# Tuning a minibinder for an Enterococcus DUF86 protein

The target is a DUF86 domain-containing protein from Enterococcus.

Target sequence: MNSDKTNQTLREIVACCQNIQQLIEYFGDNPTIFVQTNEYICAVIGQCMFLRDLVRFSLPYQWKQDHQEVVWIRVVRICNMCAHPYKNRLNLFRLWFFIKCDIPVLVAFCQKFLAQKK

Starting minibinder: DIEFIPQPSSDNVYASATITINGYPATIFAVPADDPGKGTEYEIFVEAPDRIVKGRAPSEKALRELVRALRRNLR

This is the structural model for those sequences.
């Protein structure tokens, strides 16, 4: 069964994802605006770096192995391009599609899991 | 039909392409496979009017089959 640490980590993941969704609402749901607006890009990058560390370090390994509905390694790899943009060559359009397509799915999964515990 | 533009010095996207699916713009990324050393996989994102349709293919052949299926089914 799930630990309190796992549930707290999932709540923090949801918070990061919701912050990204609020950035989309605030700056605009438009990839052209995203790739041209440094403040928008930087704010998304910051949340993605927190998300990466939550998934990579805080979410227990065995729990991730038991819940493969999310491809956790893919989340970490996509977010990792934000941590070292010079060395990893940040691709802004791939990042845009990640926040538009994958972030809502991740939120839905985490919230569904958390609701089952309560 | 699918013309990939390489992304030099990038380890998160090897190449990208832009195509059209039934009049909708679509972006394709050639990316590392999830399993290290397993080569290249492909992501496609079709920007339909009310949603983005995402697909993933394990090979270029599977990508072409996916594109055909999208052209047939996405309206």
């Amino acid at each position: 069964m799930n630990s309190d640490k796992t549930n707290q980590t999932l709540r923090e993941i949801v918070a990061c994802c919701q912050n990204i969704q609020q950035l989309i609402e605030y700056f605009g749901d438009n990839p052209t605006i995203f790739v041209q607006t440094n403040e928008y890009i930087c704010a998304v990058i910051g949340q993605c770096m927190f998300l990466r560390d939550l998934v990579r370090f805080s979410l227990p390994y065995q729990w991730k192995q038991d819940h493969q509905e999310v491809v956790w390694i893919r989340v970490v790899r996509i977010c990792n391009m934000c941590a070292h943009p010079y060395k990893n060559r940040l691709n802004l359009f791939r990042l845009w599609f990640f926040i538009k397509c994958d972030i809502p799915v991740l939120v839905a999964f985490c919230q569904k899991f958390l609701a089952q515990k309560k | 039909d699918i013309e990939f533009i390489p992304q030099p010095s990038s380890d998160n996207v090897y190449a990208s392409a832009t195509i059209t699916i039934n009049g909708y713009p679509a972006t394709i990324f050639a990316v590392p496979a999830d399993d290290p050393g397993k080569g290249t996989e492909y992501e496609i994102f079709v920007e339909a009017p009310d949603r983005i349709v995402k697909g993933r293919a394990p090979s270029e052949k599977a990508l072409r089959e996916l594109v055909r299926a999208l052209r047939r089914n996405l309206r």

Every structure and binding outcome here is a computed prediction, not an experimental measurement.

## 1. D35S

Introduced into the starting binder, D35S produces essentially no change in predicted binding. Neither aspartate nor serine makes a lasting contact with the target from this loop position, which probably explains why the charge is dispensable. The starting binder remains the reference, the best design so far and the one each new substitution is built on.

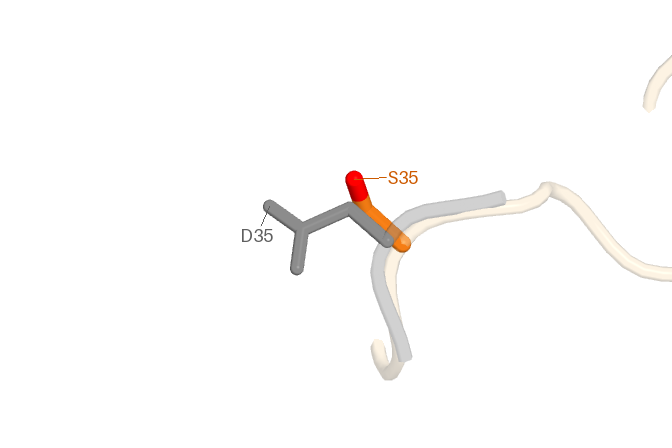
D35S, with the old side chain in gray and the new one in orange; target residues, blue in these close-ups, are too distant to appear here. Throughout, dashed lines are the polar contacts of just the one model drawn; the text follows the consensus of the predictions, so the two can differ.

## 2. E47Q+I52N

The E47Q+I52N change sharply decreases the binder's predicted affinity. In strand 4, I52 lies against the target's F97, K100 and C101, while the polar asparagine reaches only C101. In strand 3, Q47 touches target F97 just as the glutamate does.

Lost hydrophobic packing at position 52 is a plausible cause, although this pair alone cannot separate the two effects. The reference stays as it is.

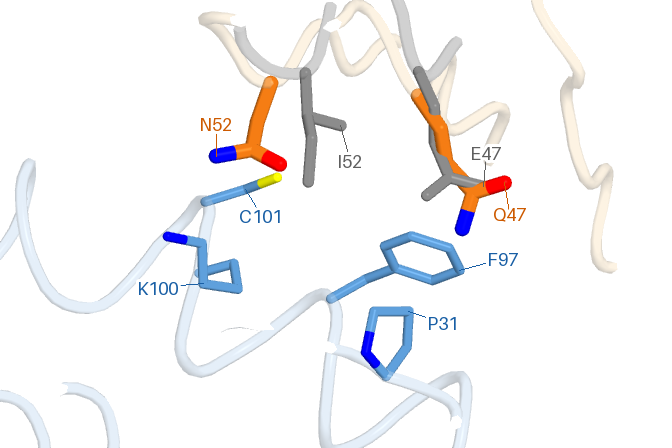
E47Q+I52N beside target residues P31, F97, K100 and C101.

## 3. V31L

The next substitution is V31L, and the predicted outcome is a steep decline. V31, in strand 2, rests against target R94; with leucine there, the binder cannot be placed reliably on the target. Leucine is longer and less suited to a strand than the beta-branched valine, so it may crowd the site or disturb the sheet. Valine stays.

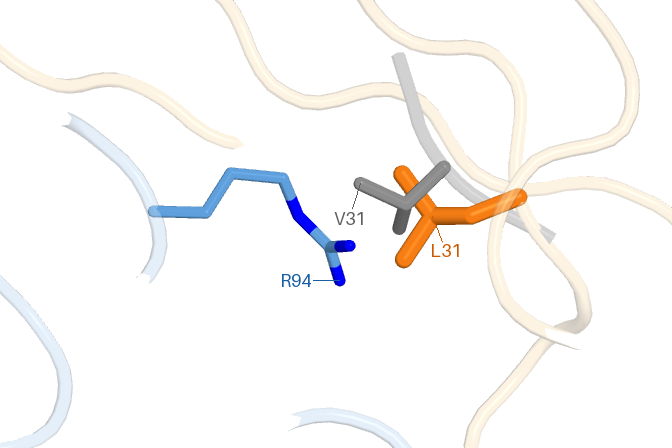
V31L next to target R94.

## 4. N12F+T27W

Here's the takeaway for N12F+T27W: predicted binding improves. The binder's loop residue N12 touches target M81 and hydrogen-bonds to the backbone of N88 and R89, while its own backbone bonds to R94. Phenylalanine trades those bonds for broader packing against the target's helical residues R77, I78 and M81. In strand 2, tryptophan keeps the threonine's contact with target F97 and extends to F93.

Nearby, binder F45 gains a contact with target R94 as V31 loses its own. Both new rings plausibly bury more nonpolar surface, but neither can take the credit alone. This design becomes the reference.

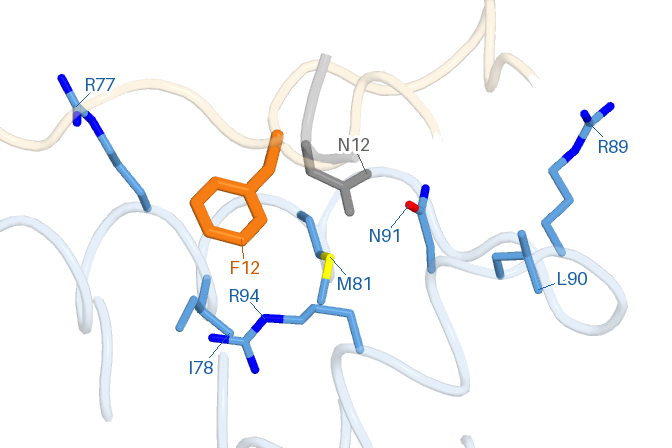
N12F among target residues including R77, I78, M81 and R94.

## 5. F29Y

With F29Y, the design is predicted to rank far below the reference as a binder. F29, in strand 2, nestles against the target's F93, R94 and F97. Tyrosine stays on R94 and hydrogen-bonds to its backbone, but loses both aromatic neighbors. Accommodating the hydroxyl seems to cost more in packing than the bond returns, and F29 is kept.

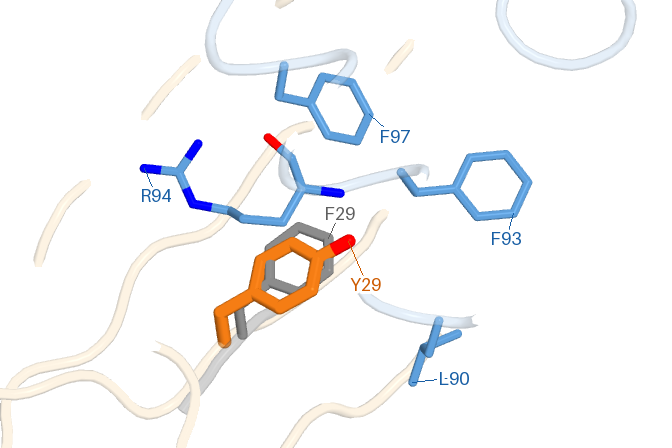
F29Y with target residues L90, F93, R94 and F97.

## 6. Q7D+S9D

Predicted binding strength for Q7D+S9D is lower than for the reference. Both original loop residues only graze the target. After the change, D7 hydrogen-bonds to target N91 and D9 forms a salt bridge with target R89, while binder E47 slips off target F97.

The new contacts look favorable and do not explain the decline, though drawing charged groups out of water may carry a cost. The pair is dropped.

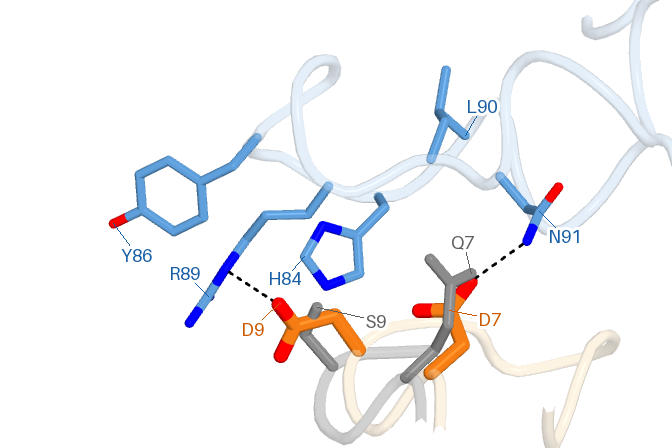
Q7D+S9D near target residues including R89, L90 and N91.

## 7. F45V

Introduced into the reference, F45V produces a large loss in predicted binding. From strand 3, the F45 ring spans the target's R94, F97 and C101, and the valine variant has no dependable bound arrangement. Valine is hydrophobic and comfortable in a strand, but probably cannot fill the same space. F45 stays.

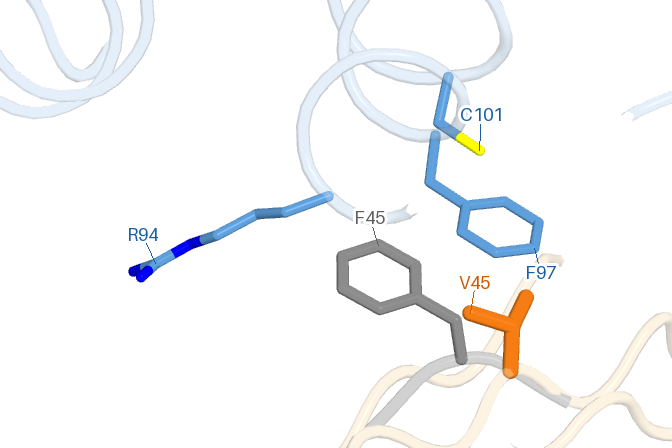
F45V with target residues R94, F97 and C101.

## 8. I52E

Within the binder, I52E greatly decreases expected affinity. It puts a carboxylate where isoleucine covers the target's F97, K100 and C101, and the modelled complex becomes too uncertain to read. A nearby lysine might seem to invite an acid, but this spot appears to call for nonpolar packing. The reference is unchanged.

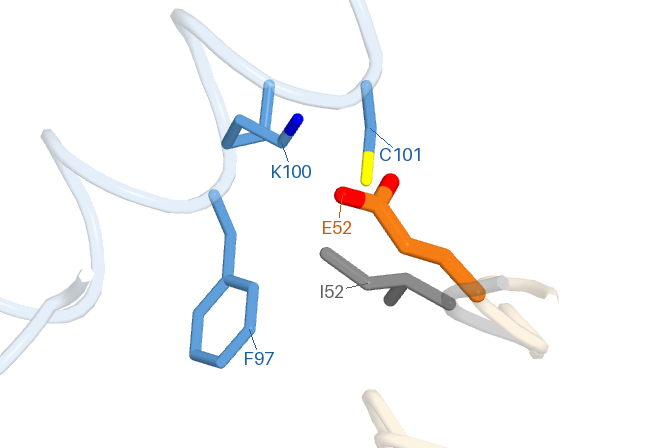
I52E, overlaid on the reference complex, with target residues F97, K100 and C101.

## 9. P32E+D34S

Two substitutions come together in P32E+D34S, and the computed outcome is a decline in binding. In strand 2, E32 keeps the proline's contact with target R77 and adds a salt bridge to it. In the following loop, S34 gives up the aspartate's salt bridge to target R74 and most of its contact with V71.

The new ion pair may not repay the old one, or the proline's rigidity may matter. Neither substitution is kept.

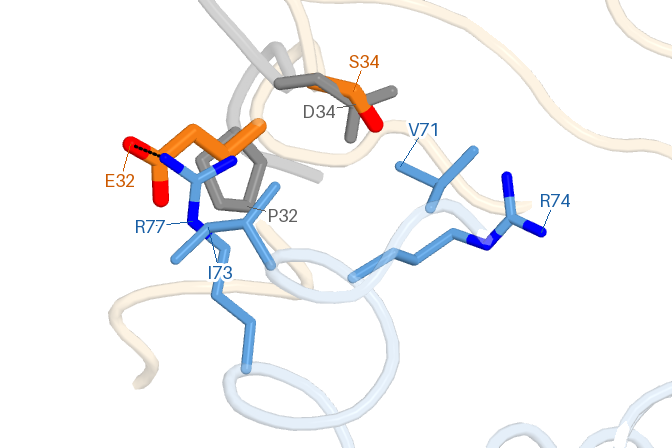
P32E+D34S beside target residues V71, I73, R74 and R77.

## 10. E47I+K54A

The takeaway for E47I+K54A is that predicted binding deteriorates badly. In strand 4, K54 forms a salt bridge with target D102, which alanine cannot supply. Instead A54 meets target F97, position 47 moves from F97 to F93, and binder F12 leaves target R77 and I78 for H84.

Such widespread changes suggest that the whole binder shifts, perhaps because the salt bridge helps hold it in register. Either substitution could contribute, and both are discarded.

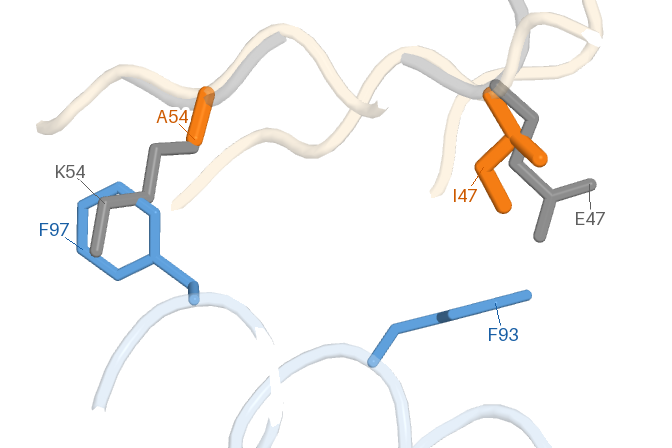
E47I+K54A with target residues F93 and F97, the reference binder overlaid on the variant's position.

## 11. V13N

With V13N, the binder likely ranks below the reference in predicted affinity. The loop residue V13 sits snugly against the target's N91 and R94, whereas asparagine only brushes M81 and N91. The two side chains are similar in size, so the loss of a compact nonpolar surface is the likely problem. V13 remains.

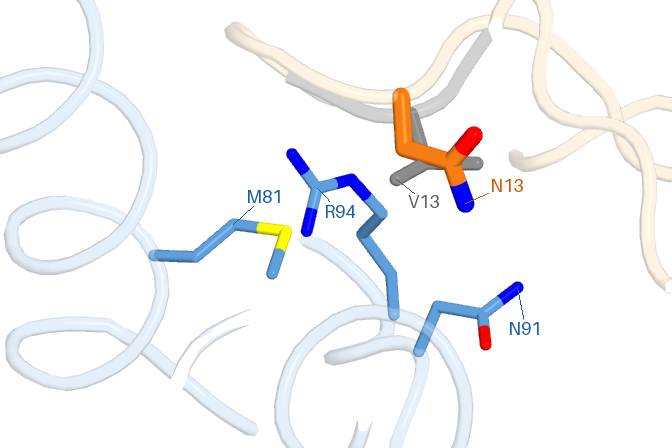
V13N near target residues M81, N91 and R94.

## 12. D34Q

Modelled binding strength for D34Q is far lower than for the reference. Glutamine still touches the target's V71 and R74 but has no charge for a salt bridge. The neighboring binder residue A33 also loses its backbone hydrogen bond to target R77.

Binder E43 picks up a salt bridge to R74, apparently without making up the difference. The short, charged aspartate seems to position this loop well, and it stays.

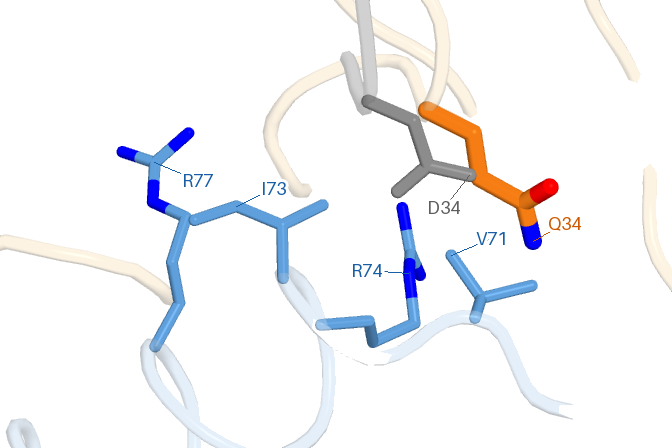
D34Q with target residues V71, I73, R74 and R77.

## 13. I52L

Placed in the reference, I52L produces a loss in computed binding. Leucine meets the same target residues as isoleucine, F97, K100 and C101, so the contacts offer little explanation beyond binder E47 parting from F97. Isoleucine's branching may simply fit the surface or support the strand better. I52 is retained.

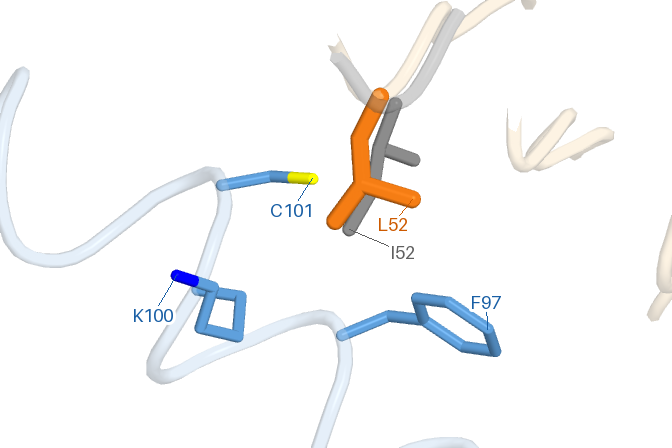
I52L against target residues F97, K100 and C101.

## 14. E43L+F45W

The E43L+F45W change in strand 3 severely decreases predicted affinity, leaving no trustworthy model of the complex. Leucine cannot reproduce the E43 salt bridge to target R94, and tryptophan may be too bulky for the space F45 occupies against the target's R94, F97 and C101. Either could be enough, and neither is carried forward.

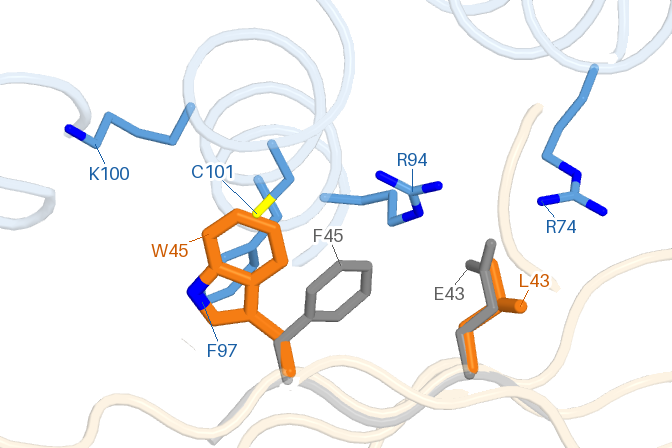
E43L+F45W, overlaid on the reference complex, with target residues including R74, R94, F97 and C101.

## 15. F29I+E43F

The binder next receives F29I+E43F, and predicted binding falls steeply. The pair removes both the ring that meets the target's F93, R94 and F97 and the acid that pairs with R94. The variant's placement is too uncertain to assign new contacts, but added hydrophobic bulk at position 43 does not appear to replace what is lost. The reference stands.

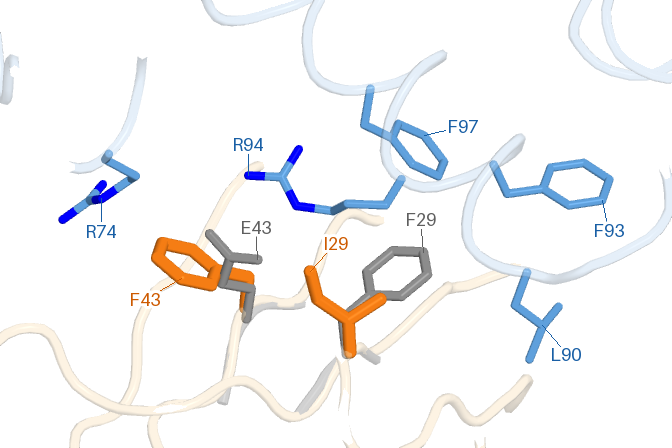
F29I+E43F, overlaid on the reference complex, with target residues including R74, F93, R94 and F97.

## 16. F45S

For F45S, the takeaway is a major deterioration in expected binding. Serine still touches target F97 but no longer reaches R94 or C101, and binder F12 moves off target R77 and I78. Together with F45V, this suggests that the phenyl ring helps seat the whole interface. Serine is not adopted.

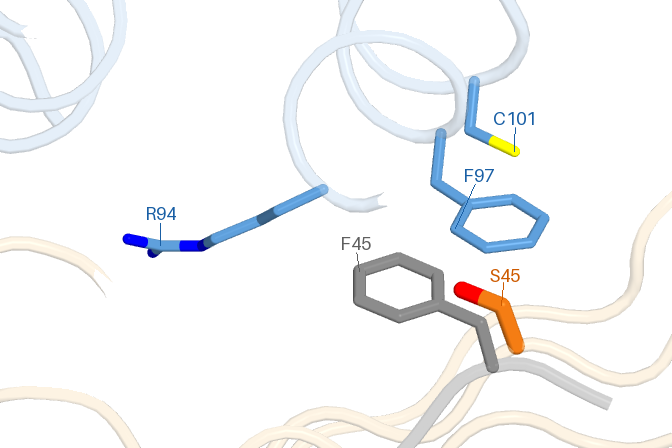
F45S beside target residues R94, F97 and C101.

## 17. D34Y+F45M

With D34Y+F45M, the design is predicted to bind far less well than the reference, and no convincing bound position emerges. Tyrosine removes the charge that pairs with target R74, while methionine puts a flexible chain in place of the flat ring against target R94, F97 and C101. Both positions are sensitive on their own, so the blame cannot be divided. The pair is set aside.

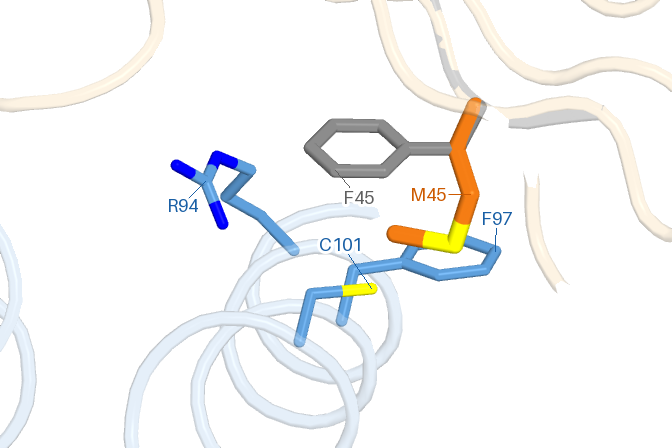
F45M, overlaid on the reference complex, with target residues R94, F97 and C101.

## 18. V13Y

Computed binding strength for V13Y is much lower than for the reference. Tyrosine hydrogen-bonds to the target's N88 and N91 but gives up the valine's packing on N91 and R94, and binder F29 loses target F93. As with asparagine, a more polar side chain seems a poor substitute for a close nonpolar fit, and here bulk may add to the trouble. Valine stays.

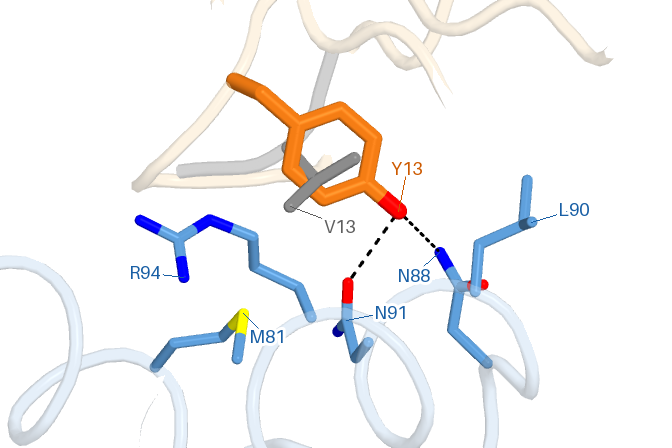
V13Y among target residues including N88, N91 and R94.

## 19. E47Q

Introduced into the reference on its own, E47Q produces a gain in predicted binding. The glutamate in strand 3 leans on target F97, whereas glutamine only skims it. Elsewhere, binder D11 gains a salt bridge to target R89, and binder K54 gains a contact with target C101.

Removing a charge beside a nonpolar patch may help, though the local contacts do not settle the reason. The result also points to I52N as the likely liability in design 2, with the caveat that the background differs. This design becomes the reference.

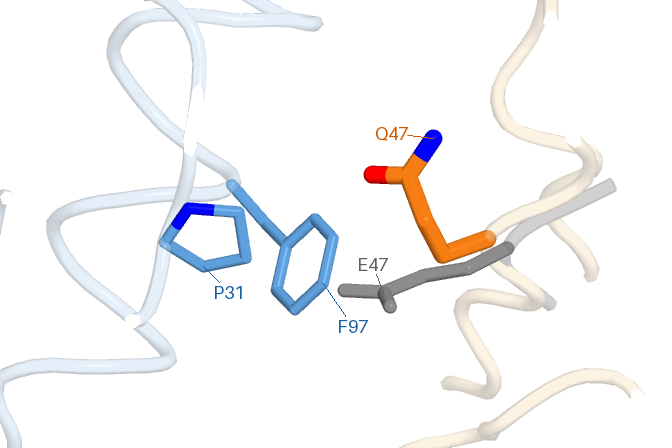
E47Q with target residues P31 and F97.

## The resulting binder

The best design overall carries N12F+T27W+E47Q. It is predicted to bind better than the starting binder, and its interface is modelled with confidence.

Final sequence: DIEFIPQPSSDFVYASATITINGYPAWIFAVPADDPGKGTEYEIFVQAPDRIVKGRAPSEKALRELVRALRRNLR

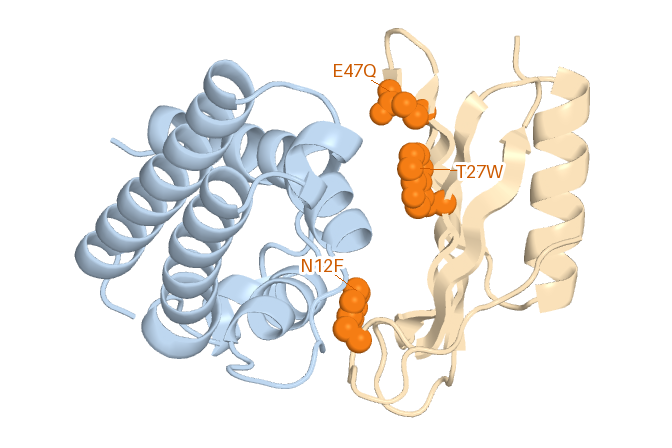
The whole final complex, with the target in pale blue, the binder in pale orange and the side chains of N12F+T27W+E47Q as orange spheres.

## What this target wants from a binder

The predictions favor a closely fitted hydrophobic face over the target helix carrying F93, R94, F97 and C101. On the binder, that means phenylalanine at 29 and 45, isoleucine at 52, and compact valines at 13 and 31. Shape appears to matter as much as hydrophobicity, since even V31L and I52L lower predicted binding. There is room for larger rings at 12 and 27, where phenylalanine and tryptophan are favored as a pair, extending coverage to the target's R77, I78 and F93.

Around this core, the favored designs keep binder D34 paired with target R74, E43 with R94, and K54 with D102. Only the first of these positions is tested by a single substitution, so the evidence for the others is weaker. At binder position 47, neutral glutamine is preferred to glutamate.

The predictions argue against shrinking F45, adding a hydroxyl to F29, putting polar groups at 13 or 52, or removing the charge at 34. They also advise against trading established packing for a new hydrogen bond, and against assuming that an extra salt bridge makes a better binder.